The target is the flagellar protein FlgN from Eubacteriales.

Target sequence: MEALELQQALALEKRMYTLLNEAFDISKQLAEAIERGDQVAIRILLSMRREPLENLRKVRHALEEQRDALAPAQARQLAELLNGAAAVGKEEERLAEQVALNGRLLKQIVELDRILNQKLGGEKSLYHKKLDTGPSG

Starting minibinder: EDDELFSEIKFELLHSYIETLPFLVQHARSKETKRLLLRYFTEMIEGLREELDDDDDDDDDDEERREAIEELEEELQEAIEILKKELR

Predicted complex (target, then binder):
């Protein structure tokens, strides 16, 4: 791939990193609000999280447009790098490293969201616990 | 009281998640992340199905909630199928 095309993909992946960090920071605040039972904060934070997630969709679209504009061999090379293939050269190493970083960050976000969901519904399913049997309080 | 509050917030969290499903599926690029999402989405769909089975057959609020849960289940099932295909 040409250096310009690698630079464009790297710029998009760096933008993804910024947006993923924004979503992650909001999700961490959401975890704290859930822990303290702050309904107003929870609703605000859920609403705030939508914007970085919508912007991530725009980055996804831009990456697709770049792939669609490339010749088939270059499009395959880009797709392989974006899927975590090992870099062959130094310029490709920067993109591959950013892709891996974004993947780890996304995994952290999903793990946190899974924990949030468990806290809101209990560690087991709501129906497995038979929530009517315990005294409140 | 507390259970009802957390059930509403949990539903809002899950509902906001449905808006991001296409991004998550497309950008879960490693097999490890795809397996994590597959596990999470499977846990979500099992929980939603249990809520549909716990039918407190009552009024319009129950029907609206049921329709929303069924829509979320359909979106999750589609995402699960995509992830399974990609993991082959």
């Amino acid at each position: 791939m040409e250096a310009l095309e690698l630079q464009q993909a790297l710029a998009l992946e760096k933008r993804m990193y910024t947006l993923l960090n924004e979503a992650f920071d909001i999700s961490k605040q959401l975890a704290e609000a859930i822990e303290r039972g702050d309904q107003v904060a929870i609703r605000i934070l859920l609403s705030m999280r939508r914007e970085p997630l919508e912007n991530l969709r725009k980055v996804r679209h831009a990456l697709e447009e770049q792939r669609d504009a490339l010749a088939p061999a270059q499009a395959r090379q880009l797709a392989e790098l974006l899927n975590g293939a090992a870099a062959v050269g130094k310029e490709e190493e920067r993109l591959a490293e950013q892709v891996a970083l974004n993947g780890r960050l996304l995994k952290q976000i999903v793990e946190l969201d899974r924990i949030l969901n468990q806290k809101l519904g209990g560690e087991k399913s709501l129906y497995h616990k038979k929530l009517d049997t315990g005294p409140s309080g | 009281e507390d259970d009802e509050l957390f059930s509403e917030i949990k539903f809002e969290l899950l509902h906001s998640y449905i808006e991001t499903l296409p991004f998550l599926v497309q950008h879960a690029r490693s097999k490890e992340t795809k397996r994590l999402l597959l596990r999470y989405f499977t846990e979500m769909i099992e929980g939603l199905r249990e809520e549909l089975d716990d039918d407190d057959d009552d009024d319009d609020d129950d029907e609206e909630r049921r329709e929303a849960i069924e829509e979320l289940e359909e979106e999750l099932q589609e995402a699960i199928e995509i992830l399974k295909k990609e993991l082959r």

All structures and outcomes here were predicted by a model, and none has been tested experimentally.

The first step changed the binder's phenylalanine 23 to valine and methionine 44 to arginine. Phe23 had packed against the target's Leu20, Leu56 and Arg60, while Met44 had no lasting contact. The mutant came out ahead in the prediction and became the reference, the design to beat. In a shifted pose, Val23 lay against Leu53, Leu56 and Arg57, and Arg44 reached Asn117. The smaller valine may have seated the helix better, though either mutation could be responsible.

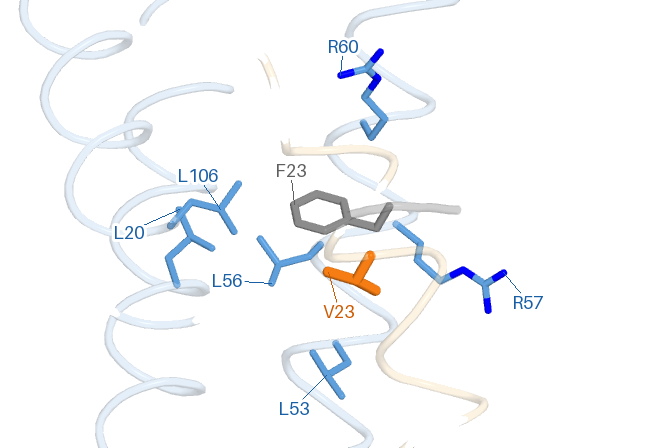
Phenylalanine 23 to valine near the target's Leu53, Leu56 and Arg57, with the old side chain gray, the new one orange and target residues blue. Only one of the repeated predictions is pictured each time, with dashes for its possible hydrogen bonds; the text follows the consensus of the predictions, so the two can differ.

Next came isoleucine 9 to alanine and arginine 29 to leucine. Ile9 had touched the target's Gln39, Ile42 and Arg43, and the loop residue Arg29 had formed a salt bridge with Glu13 and a hydrogen bond to the Leu82 backbone. Predicted binding was reduced, and the model could not place the binder reliably. Alanine offers less packing surface and leucine cannot make those polar bonds, so both losses may have mattered.

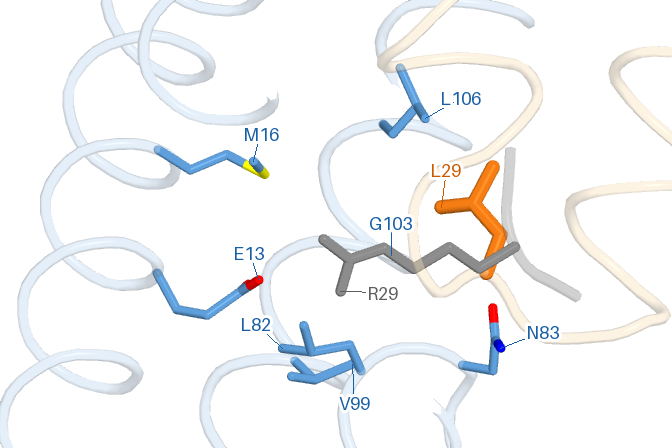
Arginine 29 to leucine near the target's Glu13, Leu82 and Asn83.

Glutamine 26 to glutamate altered a residue linked to the target's Arg60 by a backbone hydrogen bond. This design was expected to be a stronger binder and was kept. Glu26 packed against Arg60 and formed a salt bridge with Arg57, suggesting that a negative charge suits this basic patch.

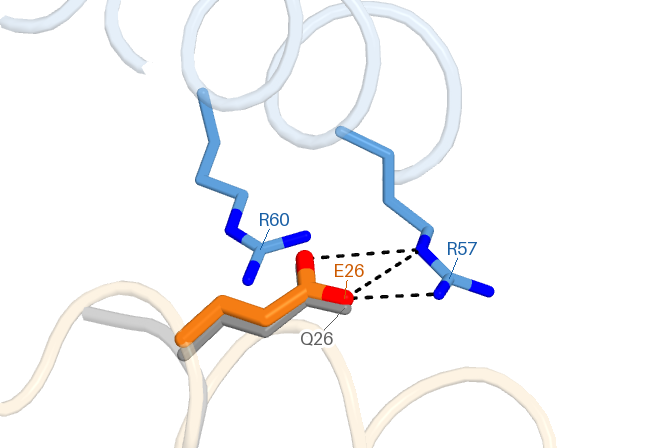
Glutamine 26 to glutamate beside the target's Arg57 and Arg60.

The following step combined phenylalanine 6 to tyrosine with proline 22 to arginine. Phe6 had rested on the target's Leu126 and Tyr127, and Pro22 on Arg57. Predicted binding improved, and both mutations were retained. Tyr6 kept only the Tyr127 contact, and Arg22 put a positive charge near Arg57, so these contacts do not explain the gain. Removing a proline may have steadied the first helix.

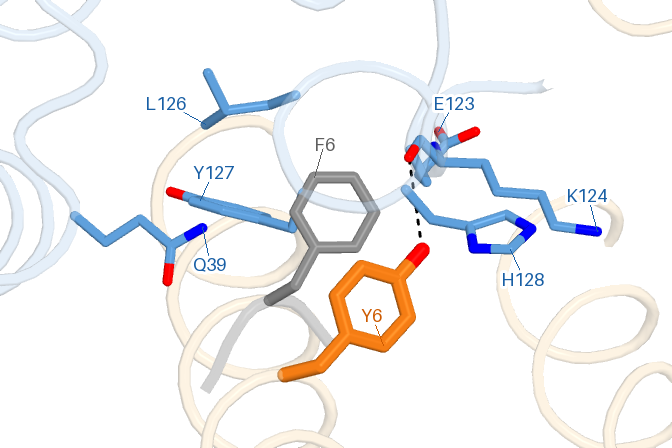
Phenylalanine 6 to tyrosine near the target's Leu126 and Tyr127.

Leucine 13 to methionine was then paired with tyrosine 40 to leucine. Leu13 had packed on the target's Leu46 and Leu120. Tyr40 had lain against Asp113 and Arg114, hydrogen bonding to Asp113 and Asn117. The pair came out far behind in the prediction. Met13 added contacts with Ile34 and Ile42, but Leu40 kept only Arg114, making the lost tyrosine hydrogen bonds the likelier cause.

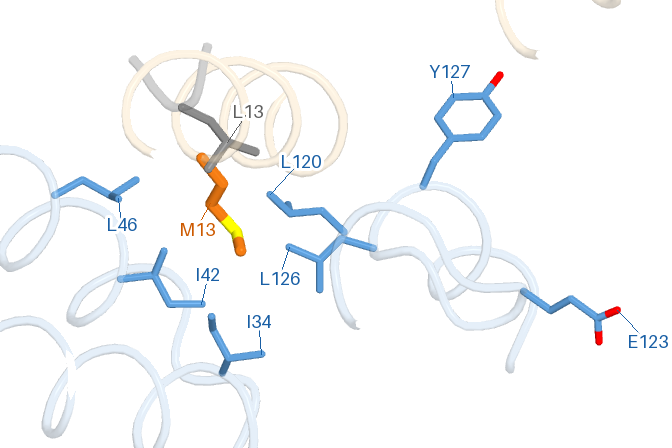
Leucine 13 to methionine among the target's Ile34, Ile42, Leu46 and Leu120.

Another step tried leucine 13 to tyrosine, again beside the target's Leu46 and Leu120, with arginine 44 to leucine, where the arginine had only grazed Asn117 and Gly122. A weaker binder was expected. Tyr13 also reached Leu116, Asn117 and the Asp113 backbone, while Leu44 made no persistent contact. The pose moved and the binder's Tyr40 lost contacts with Asp113, perhaps displaced by the new ring.

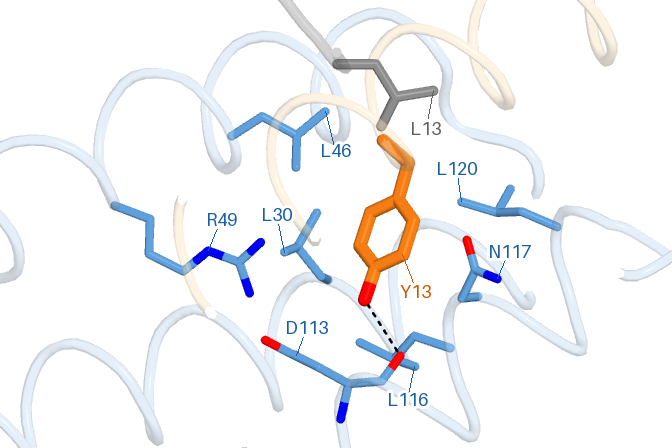
Leucine 13 to tyrosine near the target's Leu46, Asp113, Leu116 and Leu120.

Leucine 36 to aspartate, at a residue packed on the target's Val110, was tested with arginine 44 to threonine, at the fringe near Asn117. The design fell behind the reference in the prediction. Thr44 hydrogen bonded to Asn117, but Asp36 merely brushed Lys107, and in the altered pose the binder's Tyr40 again lost contacts with Asp113. A charged group was probably a poor partner for the nonpolar Val110.

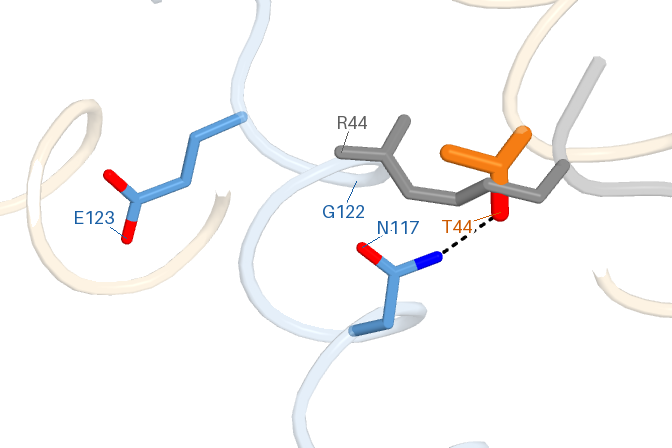
Arginine 44 to threonine near the target's Asn117, Gly122 and Glu123.

Tyrosine 6 to glutamine and threonine 20 to aspartate replaced residues that had, respectively, packed on the target's Tyr127 and hydrogen bonded to Arg49. Predicted binding was greatly reduced, and no dependable arrangement of the complex emerged. Losing the aromatic ring or placing a charge near the target's Leu53 could each have contributed.

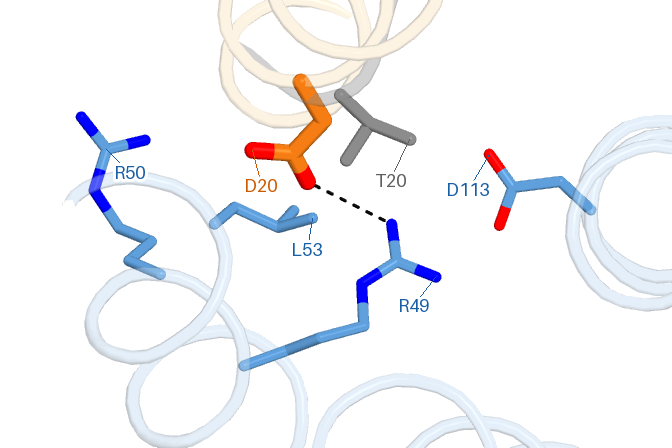
Threonine 20 to aspartate near the target's Arg49, Arg50, Leu53 and Asp113.

Leucine 13 to glutamine, made alone, put a polar residue where leucine had touched the target's Leu46 and Leu120. Predicted binding was essentially unchanged, and the reference stayed. Gln13 kept only Leu46, while the binder's Lys10 and Ser16 gained contacts that may have compensated. Leucine itself therefore seemed dispensable here.

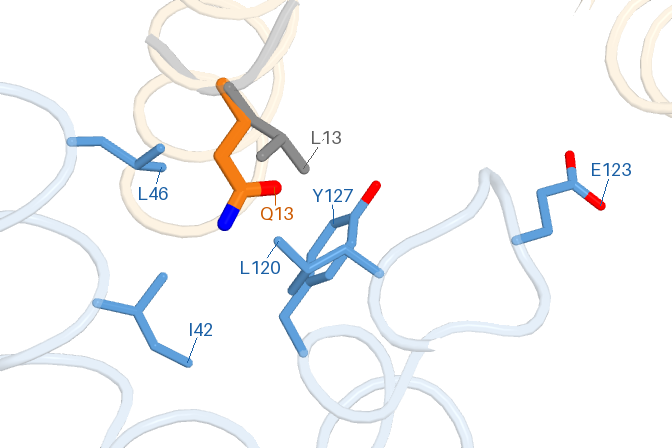
Leucine 13 to glutamine near the target's Leu46 and Leu120.

Glutamate 12 to glutamine and glutamate 26 to arginine changed the salt-bridge partners of the target's Arg43 and Arg57. The result was expected to be a much weaker binder. Both bridges vanished and the pose shifted, although Arg26 still contacted Arg60. These arginines of the target appeared to favor acidic partners, consistent with the earlier gain from Glu26.

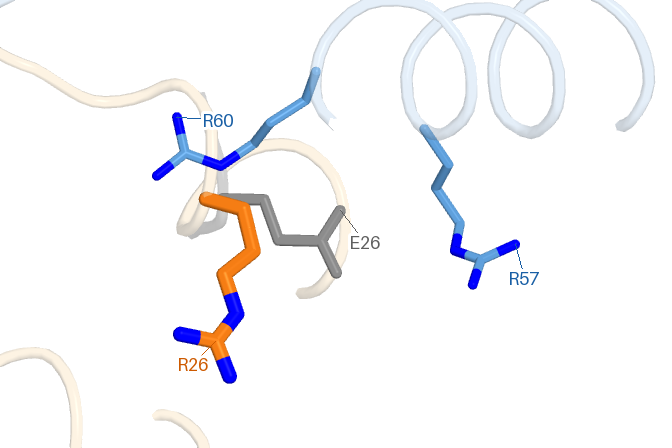
Glutamate 26 to arginine beside the target's Arg57 and Arg60.

Threonine 20 to valine came with arginine 29 to glutamine. Thr20 had hydrogen bonded to the target's Arg49, and Arg29 had engaged Glu13 and Leu82. In the prediction, this mutant came out far behind. Val20 packed on Leu53 and Gln29 on Asn83, with the former polar bonds gone. Those bonds probably mattered, though neither position was tested alone.

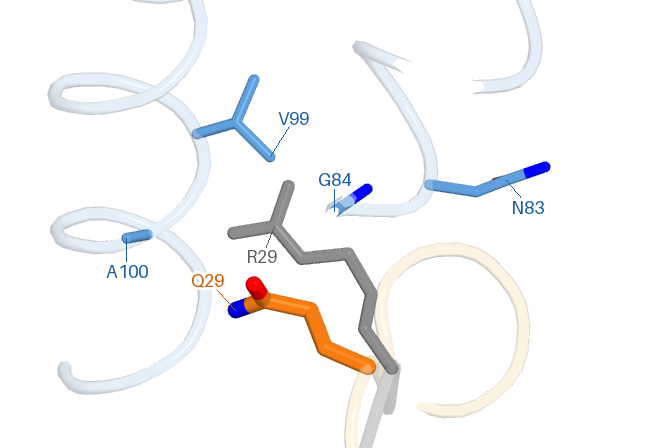
Arginine 29 to glutamine near the target's Asn83 and Gly84, with the old binder overlaid on the new pose.

The next mutations were tyrosine 17 to glutamate and glycine 47 to isoleucine. Tyr17 had touched the target's Asn117, while Gly47 had no regular partner. Predicted binding improved, making this the new reference. Glu17 still touched Asn117 and Ile47 remained out of contact, so the interface offered no clear explanation. Replacing a flexible glycine may have stabilized the second helix.

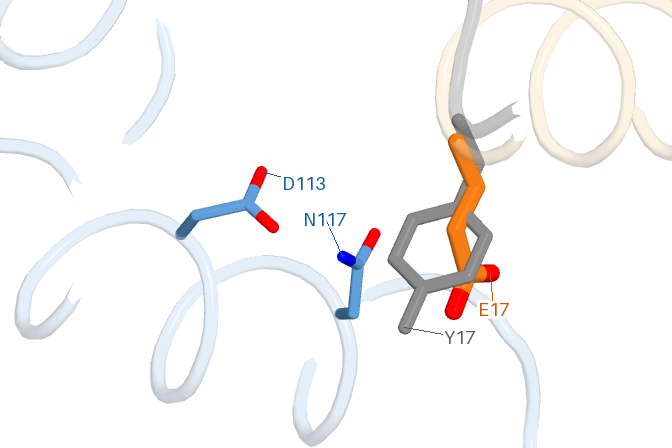
Tyrosine 17 to glutamate near the target's Asp113 and Asn117.

Arginine 44 to leucine was revisited, now with glutamate 50 to aspartate. Arg44 had packed on the target's Asn117, and Glu50 had no sustained contact. Predicted binding dropped sharply. Leu44 still met Asn117 and Asp50 stayed clear of the target, but the binder's Leu24 and His27 lost packing elsewhere. The cause was unclear, although every design that replaced Arg44 had fared worse.

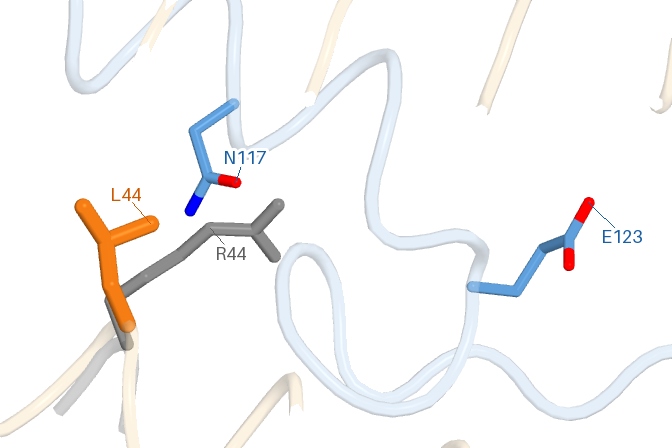
Arginine 44 to leucine near the target's Asn117 and Glu123.

Glutamate 19 to arginine reversed the charge of a residue lying on the target's Leu53, close to Glu54. The prediction put it about level with the reference, which was retained. Arg19 packed on Leu53 and Arg50, apparently trading repulsion from Glu54 for repulsion from Arg50.

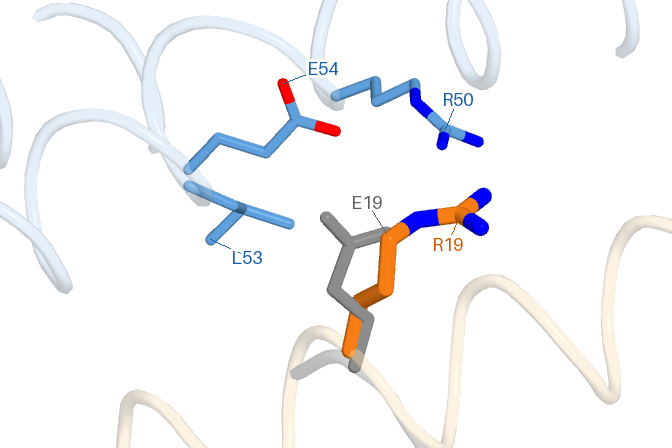
Glutamate 19 to arginine near the target's Arg50, Leu53 and Glu54.

Glutamate 8 to serine was combined with valine 23 to isoleucine. Glu8 had skimmed the target's Arg43, and Val23 had packed on Leu53, Leu56 and Arg57. Predicted binding hardly changed, and neither mutation was kept. Both new residues had the same partners as before, suggesting room for an extra carbon at position 23.

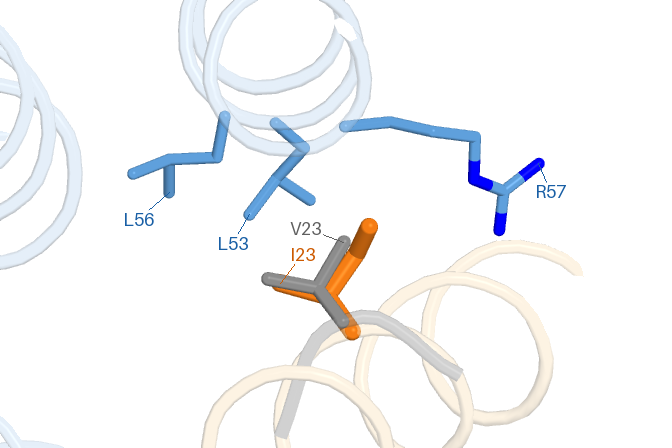
Valine 23 to isoleucine against the target's Leu53, Leu56 and Arg57.

Alanine 28 to glycine removed a methyl group from a loop residue in faint contact with the target's Leu106. This design was expected to be a far weaker binder. Gly28 grazed Leu82 and Asn83, the pose moved, and the binder's Glu26 lost its salt bridge with Arg57. Glycine may have loosened the loop that positions the two helices.

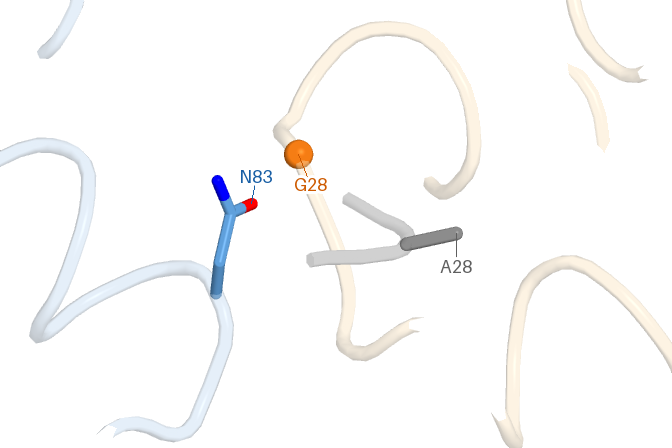
Alanine 28 to glycine near the target's Asn83, with the old binder overlaid on the new pose.

The best design overall came out far ahead of the start in the prediction, with a confidently modelled interface. It carried Tyr6, Glu17, Arg22, Val23, Glu26, Arg44 and Ile47.

Its sequence: EDDELYSEIKFELLHSEIETLRVLVEHARSKETKRLLLRYFTERIEILREELDDDDDDDDDDEERREAIEELEEELQEAIEILKKELR

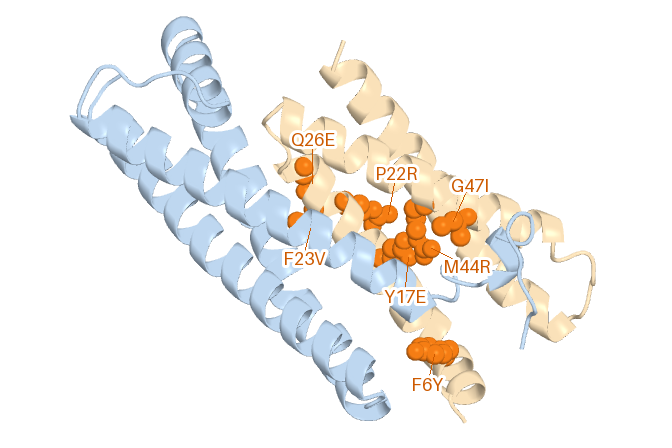
The whole final complex, with the target pale blue, the binder pale orange and side chains that differ from the start as orange spheres.

The predictions favored a binder that matched FlgN's charges around a nonpolar center. Glutamate at binder position 26, facing the target's Arg57, was the one gain traced to a single mutation. Paired mutations also pointed to Glu12 for the target's Arg43, Arg29 for Glu13 and the Leu82 backbone, and Tyr40 for Asp113 and Asn117. The binder's Glu32 and Glu43 formed further, untested salt bridges with Lys107 and Arg114.

For packing, the predictions favored valine or isoleucine at binder position 23 against the target's Leu53 and Leu56, and leucine at 36 against Val110. They also supported keeping the binder's Ile9, Thr20, Arg44 and an aromatic residue at 6, though none was tested alone. Positions 8, 13 and 19 tolerated some change. The changes to avoid were glycine at loop position 28 and, less certainly, removing the key polar bonds or putting aspartate beside nonpolar target residues.